Scientist: The target is ribonuclease VapC47 from Acidimicrobiaceae: MIYLDTSALVKLVIDEEESVALIDWLGINADALKVTSQLAHVELIRACNRLDDTLTPFARSLLSGIGSIPITSNVLNIASDLKPYELRSLDSIHLASAISIGSSLSYFVAYDLRLCAAAGEAGFSVESPSRVD

The starting design is an 81-residue minibinder: QDIPAKRLLYRRLGDNSYLEVTVPKDGDSDRWQFVFFVFKFSKGRKPKIFEGTVSVDDDELEKLSSDELLDLALELYKKAQ

Predicted complex (target, then binder):
């Protein structure tokens, strides 16, 4: 399975610098199932509504193809204890959701440097596909 | 606690154009409806988006690979052009 953080999901709907590289990387990994947190459903739709609400149906269709990890008491307990405590609460929920799945994840895809570092320390293979420069 | 996993497939078509296929879990057991998009990213502009849908019987969907699903969607896109 591949975990997609909200920063990755935004790049699949809105044209950003890394969008083409991310899509190409996902094309190489097409057979892997994609998962995210229930939190990402809120974050992505709110981001679309702020930037260009004509993209919201496209974003909802994208989310329909992605498995949703519920924000359980176990996820909240993991998130509360995650180091470093400088991680934003929403980022800690993303990482805690990935930890709750465990070794079934092949990749954790994110772009925030602190979240990527924390995911690497938790033992995940972290990907942030970007332009080769 | 099993997490429902769904399919999200991508294929590059060239010229910054991409095919996306979403195969959601079907609540009704006999047919799957999947949605596909052909879209093109352009810097500083809204992407151009074509949307299509296909209904596939459950036993037919089980026989299709990810590449075959992408091929089917691409064929329908090409016929619509």
């Amino acid at each position: 399975m591949i975990y997609l953080d909200t920063s990755a999901l935004v790049k699949l709907v809105i044209d950003e610098e890394e969008s083409v590289a991310l899509i190409d990387w996902l094309g190489i990994n097409a057979d892997a199932l994609k998962v995210t947190s229930q939190l990402a459903h809120v974050e992505l739709i709110r981001a679309c509504n702020r930037l260009d609400d004509t993209l919201t149906p496209f974003a909802r269709s994208l989310l329909s193809g992605i498995g949703s990890i519920p924000i359980t008491s176990n996820v909240l307990n993991i998130a509360s204890d995650l180091k470093p405590y400088e991680l934003r609460s929403l980022d800690s929920i993303h990482l805690a959701s990935a930890i709750s799945i465990g070794s079934s994840l092949s990749y954790f895809v994110a772009y925030d440097l602190r979240l990527c570092a924390a995911a690497g320390e938790a033992g995940f293979s972290v990907e942030s596909p970007s332009r080769v420069d | 606690q099993d997490i429902p996993a769904k399919r999200l497939l991508y294929r590059r078509l060239g010229d910054n154009s991409y095919l996306e296929v979403t195969v959601p879990k079907d609540g009704d057991s006999d047919r799957w409806q999947f949605v596909f998009f052909v879209f093109k990213f352009s810097k500083g502009r809204k992407p151009k988006i074509f949307e299509g849908t296909v209904s596939v019987d459950d036993d037919e969907l089980e026989k299709l690979s990810s590449d075959e699903l992408l091929d089917l969607a691409l064929e329908l896109y090409k016929k619509a052009q």

How does it sit?

Colleague: It lays a sheet against the target's helices. Binder Leu8 hydrogen-bonds through the backbone to target Lys34, aromatic side chains gather around target Ile23 and Phe58, and binder Arg12 and Lys46 form salt bridges with target Asp24 and Asp52. These structures and all binding effects are computed, not measured.

Scientist: Binder Phe41, in a loop, rests against target Asp15, Ser19 and Ile23. Is the interaction likely to be reinforced by mutating phenylalanine 41 to leucine?

Colleague: No, likely undermined. Leucine keeps only the Asp15 contact, which suggests it is too short to span the patch the ring covers.

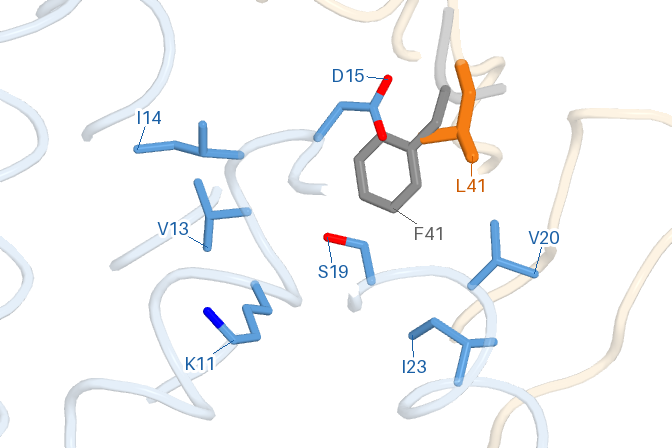
Phenylalanine 41 to leucine, with the old side chain gray, the new one orange, and target residues including Asp15, Ser19 and Ile23 blue. Here and below, any dashes link polar atoms that lie close in one sampled model; the description keeps to bonds found in a majority of the models.

Scientist: On the binder's first strand, Tyr10 meets target Leu12, Ile23 and Leu26. Is binding gained or reduced with tyrosine 10 to methionine?

Colleague: Greatly reduced, by prediction. Methionine reaches the same residues, so its own contacts don't explain the drop. Among shifts elsewhere, binder Phe39 leaves target Ile23 and binder Ile49 leaves target Phe58; perhaps the rigid ring helps seat the sheet.

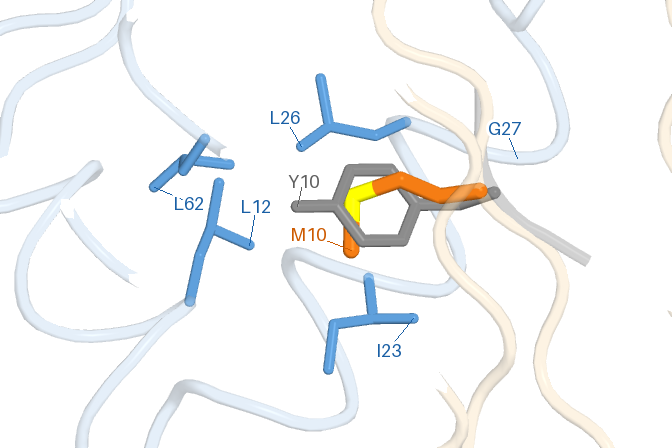
Tyrosine 10 to methionine, beside target Leu12, Ile23 and Leu26.

Scientist: On that strand, Leu8 lies against target Leu62 and Ile66, and Leu9 against target Ala30. Does leucine 8 to methionine, with leucine 9 to tryptophan, reduce affinity?

Colleague: Yes, predicted affinity falls sharply. The variant has no reliable modelled placement, so its contacts can't be read. Crowding is plausible, but neither mutation can be blamed alone.

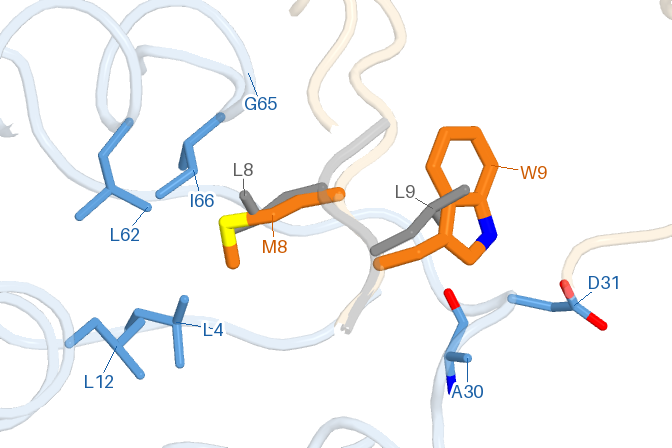
Leucine 8 to methionine and leucine 9 to tryptophan, near target Ala30, Leu62 and Ile66.

Scientist: Take binder Leu8 alone, with its hydrophobic contacts and backbone bond. What does leucine 8 to glycine mean for target engagement?

Colleague: Probably weaker engagement. The bond to target Lys34 survives, but the contacts with Leu62 and Ile66 vanish. Backbone pairing apparently can't replace a side chain covering that hydrophobic patch.

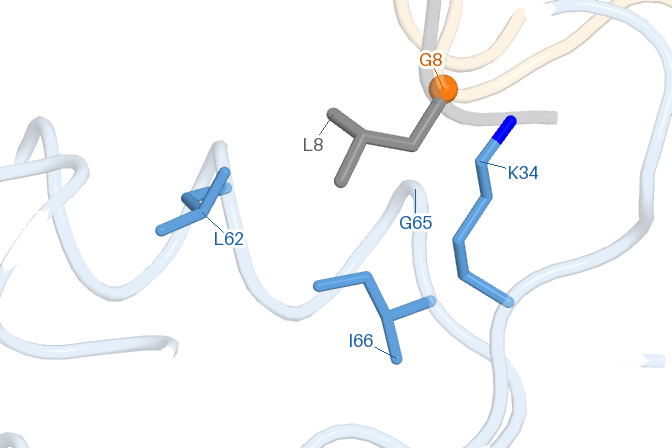
Leucine 8 to glycine, with target Lys34, Leu62 and Ile66.

Scientist: Back to binder Tyr10, against target Leu12, Ile23 and Leu26. Is tyrosine 10 to leucine likely to reinforce the interaction?

Colleague: No, it likely undermines it, and the starting design remains the incumbent. Leucine holds only Leu26. Since methionine also loses, hydrophobicity alone seems insufficient here, and tyrosine's broad, flat shape may matter.

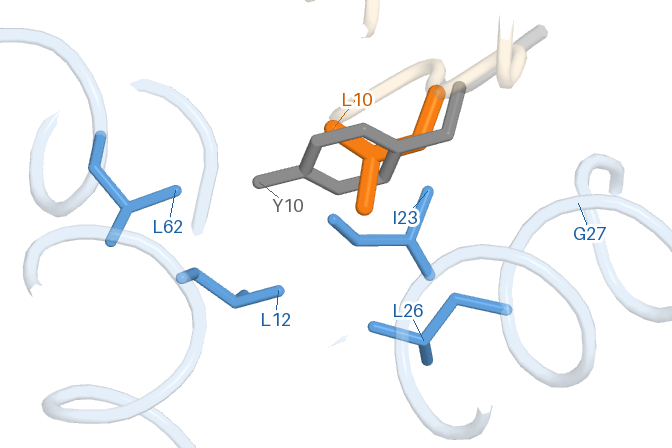
Tyrosine 10 to leucine, facing target Leu12, Ile23 and Leu26.

Scientist: Pro24, on the binder's second strand, just grazes target Ser64. Is binding gained or reduced with proline 24 to histidine?

Colleague: Gained, in the prediction, so this variant becomes the incumbent. Histidine settles against Ser64, although binder Lys46 loses its packing against target Asp52. The longer reach may help, and histidine generally fits a strand more easily than proline.

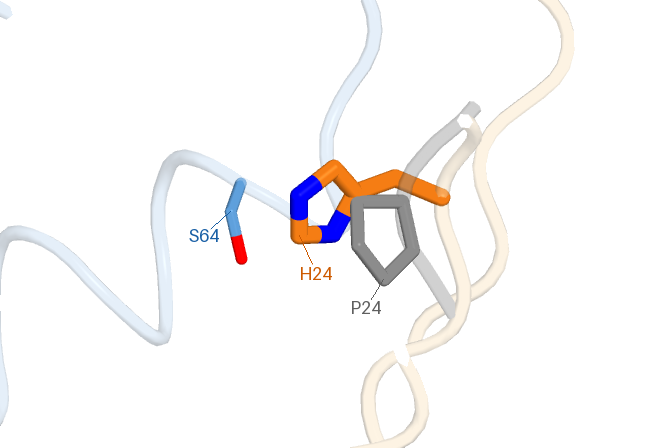
Proline 24 to histidine, next to target Ser64.

Scientist: Binder Leu8 now touches target Gly65 as well as Lys34, Leu62 and Ile66, while binder Leu9 still meets target Ala30. Does leucine 8 to tyrosine, with leucine 9 to valine, reduce affinity?

Colleague: Yes, a large reduction is predicted. Again no dependable bound arrangement emerges. This stretch seems sensitive to side-chain shape, though the two effects can't be separated.

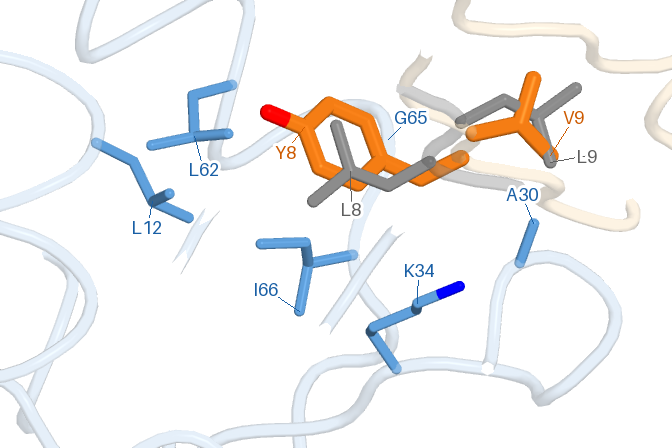
Leucine 8 to tyrosine and leucine 9 to valine, near target Ala30, Lys34, Leu62 and Ile66.

Scientist: Lys6, on the binder's first strand, lies along target Gly65 and Ile66. Predict the consequence of lysine 6 to aspartate.

Colleague: Probably weaker engagement. Aspartate only skims that surface, and binder Leu8 loses target Gly65. Lysine's long hydrocarbon stem likely supplies packing that a short, charged side chain cannot.

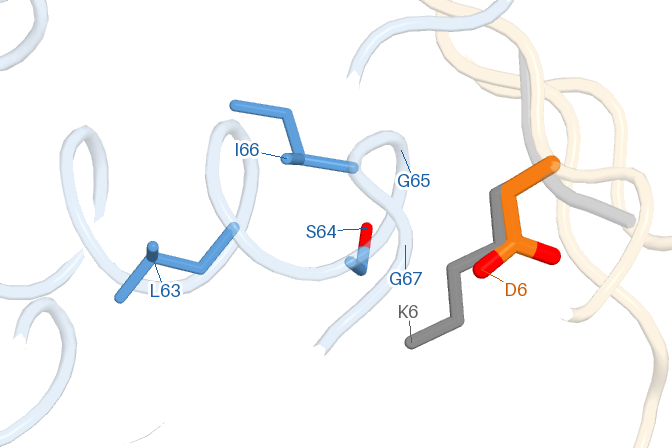
Lysine 6 to aspartate, beside target Ser64, Gly65 and Ile66.

Scientist: In a binder loop, Ser42 brushes target Asp15 and Arg45 forms a salt bridge with target Asp52. Is the interaction likely to be reinforced by serine 42 to asparagine plus arginine 45 to isoleucine?

Colleague: No, likely left much as is, and neither is kept. Both new residues merely brush Asp15. The salt bridge goes, so it may contribute little, as is common for exposed charge pairs.

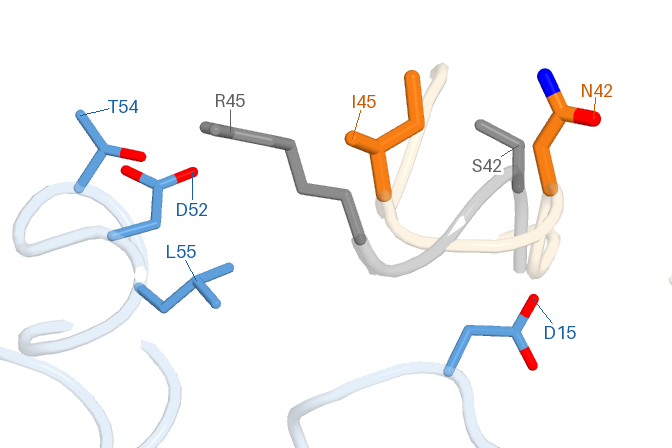
Serine 42 to asparagine and arginine 45 to isoleucine, with target Asp15 and Asp52.

Scientist: Also in binder loops, Ile3 hardly reaches target Met1, Val35 and Gly67, and Asn16 has no steady partner. Is binding gained or reduced with isoleucine 3 to phenylalanine and asparagine 16 to arginine?

Colleague: A gain is predicted, and both join His24 in the incumbent. Phe3 nestles against target Met1, Val35, Gly67 and Ser68, while Arg16 forms a salt bridge with target Asp15 and leans on Val20. Binder Tyr18 and Lys43 also gain hydrogen bonds, to target Asp24 and Asp15 respectively. Both larger side chains plausibly bridge gaps, but neither earns the credit alone.

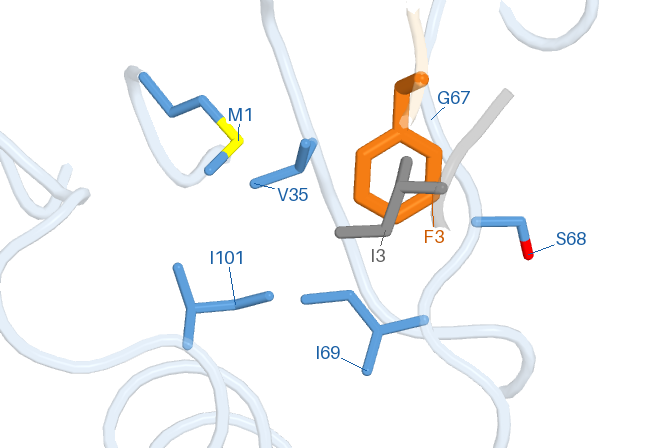
Isoleucine 3 to phenylalanine, among target Met1, Val35, Gly67 and Ser68.

Scientist: Gly14, on the binder's first strand, makes no lasting contact; Phe37, on its third, meets target Phe58 and Ser61. Does glycine 14 to alanine, with phenylalanine 37 to tyrosine, reduce affinity?

Colleague: No, predicted affinity is about the same, so the incumbent stays. Ala14 finds no partner and Tyr37 keeps the same ones, suggesting the added methyl and hydroxyl have little to do.

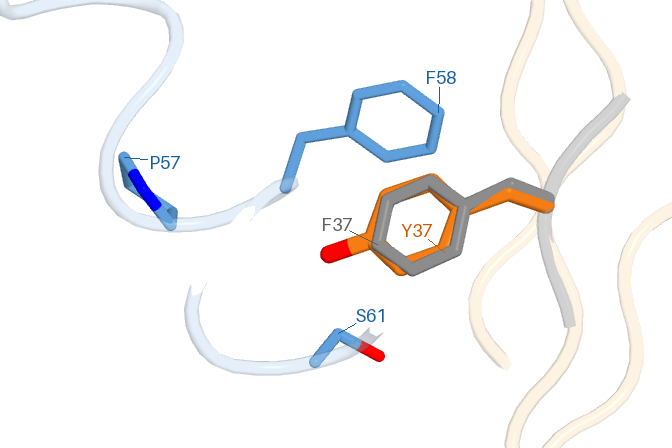
Phenylalanine 37 to tyrosine, by target Pro57, Phe58 and Ser61.

Scientist: Ser66, in the binder's second helix, hydrogen-bonds to target Asp31. What should serine 66 to histidine do to engagement?

Colleague: Probably no real change, and it isn't carried forward. Histidine keeps the bond and adds packing against Asp31, but covering a charged group may bring little net reward.

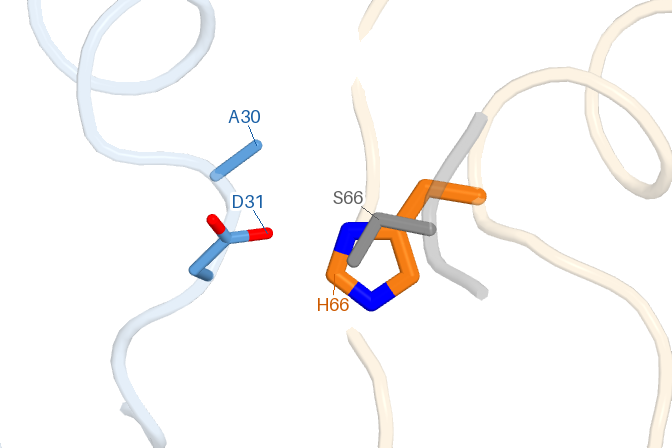
Serine 66 to histidine, near target Ala30 and Asp31.

Scientist: Binder Phe41 still covers target Asp15, Ser19 and Ile23, while its loop neighbour Arg45 now only grazes Asp15. Are phenylalanine 41 to methionine and arginine 45 to tyrosine likely to reinforce the interaction?

Colleague: No, they likely leave it about level, so neither is adopted. Tyr45 stays marginal, and Met41 holds Asp15 and Ile23. Leucine at 41 loses Ile23 and fares worse, so reaching that residue may be what counts, though the paired mutation blurs the comparison.

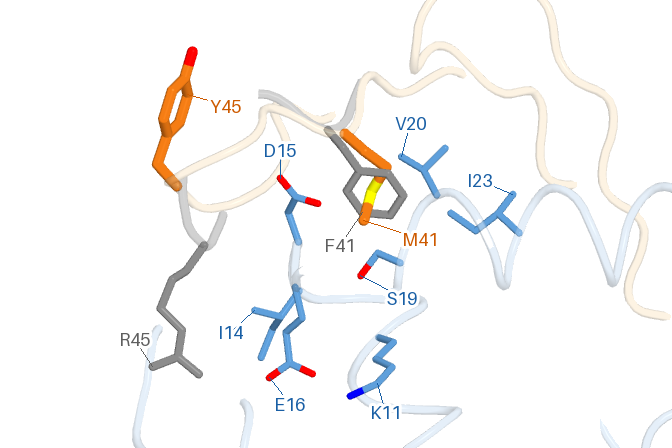
Phenylalanine 41 to methionine and arginine 45 to tyrosine, with target Asp15, Ser19 and Ile23.

Scientist: Arg7, on the binder's first strand, skims target Gly65; Ile49, on its fourth, rests on target Phe58. Is binding gained or reduced with arginine 7 to isoleucine and isoleucine 49 to leucine?

Colleague: Neither; modelled binding is essentially unchanged, and the incumbent stands. Both positions keep their contacts, and leucine presumably offers Phe58 much the same hydrophobic surface.

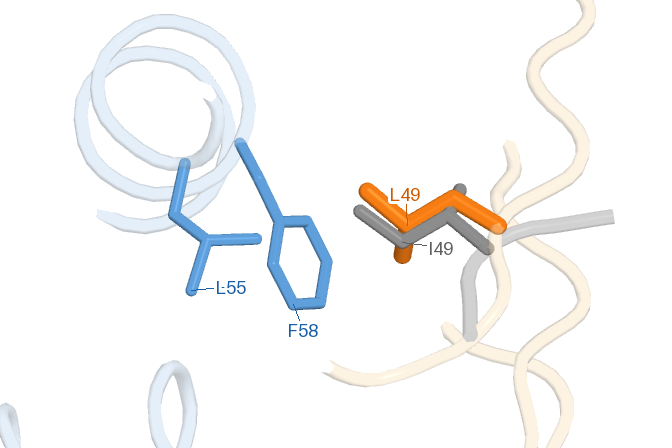
Isoleucine 49 to leucine, beside target Leu55 and Phe58.

Scientist: Glu20, on the binder's second strand, lightly touches target Phe58 and Leu62. Binder loop residue Lys46 has a salt bridge to target Asp52, a hydrogen bond to Thr54 and packing against Asp52 and Leu55. Does glutamate 20 to tryptophan, with lysine 46 to serine, reduce affinity?

Colleague: Yes, computed affinity drops steeply. Trp20 presses on Leu62, but Ser46 manages only a hydrogen bond to Asp52. Binder Tyr10 also loses target Leu26, and binder Tyr18 loses target Asp24. The cause could be tryptophan's bulk, the missing lysine, or both.

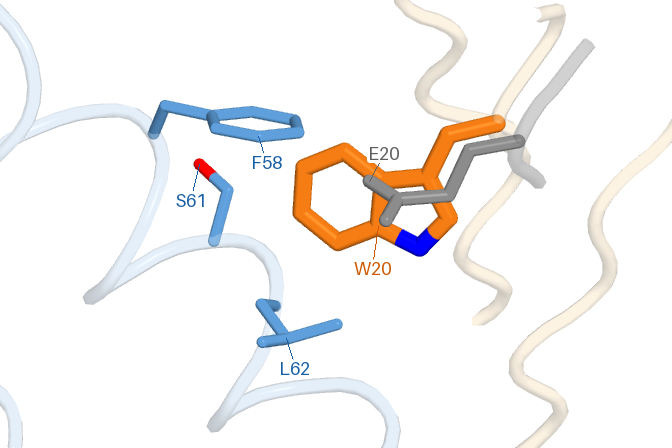
Glutamate 20 to tryptophan, facing target Phe58, Ser61 and Leu62.

Scientist: Tyr18, on the binder's second strand, contacts target Ile23 and Asp24, hydrogen-bonding to the latter. Binder Phe37 still meets target Phe58 and Ser61. Predict the consequence of tyrosine 18 to tryptophan with phenylalanine 37 to histidine.

Colleague: Probably stronger engagement, and both are kept. Trp18 retains Ile23 and the Asp24 bond while adding target Val20; His37 keeps only Phe58. Binder Phe41 gains target Val13 and Ile14, though binder Tyr10 loses target Leu12 and the loop's backbone bonds to target Asp15 go. Tryptophan's broad ring and NH may suit a hydrophobic patch bordered by an acid, but no variant isolates it.

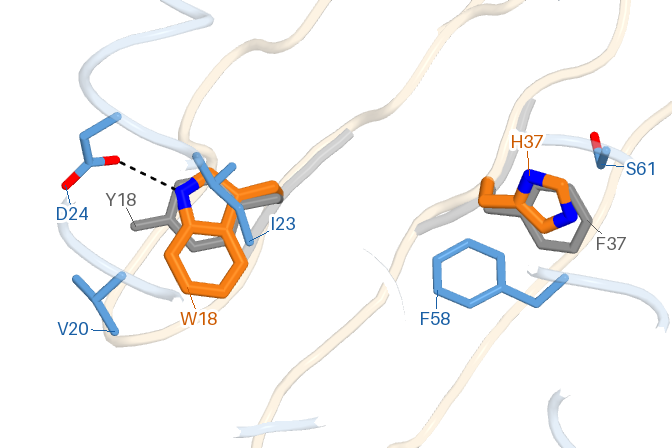
Tyrosine 18 to tryptophan and phenylalanine 37 to histidine, with target Val20, Ile23, Asp24 and Phe58.

Scientist: Which design comes out best overall?

Colleague: The one carrying Phe3, Arg16, Trp18, His24 and His37. It is predicted to bind far better than the start, with a confidently modelled interface: QDFPAKRLLYRRLGDRSWLEVTVHKDGDSDRWQFVFHVFKFSKGRKPKIFEGTVSVDDDELEKLSSDELLDLALELYKKAQ

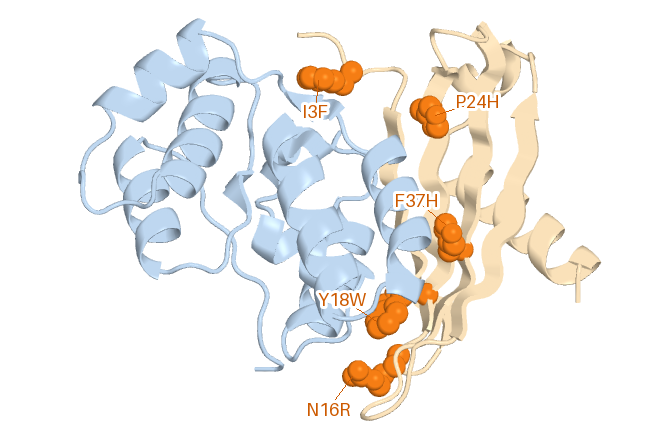
The final complex, with the target pale blue, the binder pale orange, and side chains that differ from the start as orange spheres.

Scientist: So what does this target want from a binder?

Colleague: The predictions favor a hydrophobic centre: binder Leu8 over target Leu62 and Ile66, backbone-bonded to Lys34, and binder Tyr10 over target Ile23 and Leu26. They also favor a side chain at binder position 41 long enough to reach target Ile23, lysine over aspartate at 6, and histidine over proline at 24. Binder positions 37, 39 and 49 cover target Phe58, with some latitude at 37 and 49.

Around that centre, they favor binder Phe3 with Arg16, and Trp18 with His37, each supported only as a pair. Positive residues at binder positions 12, 16 and 46 face target Asp24, Asp15 and Asp52. They disfavor stripping the side chain from position 8, replacing both first-strand leucines as in these variants, trading Tyr10 for methionine or leucine, and combining bulk at 20 with the loss of Lys46.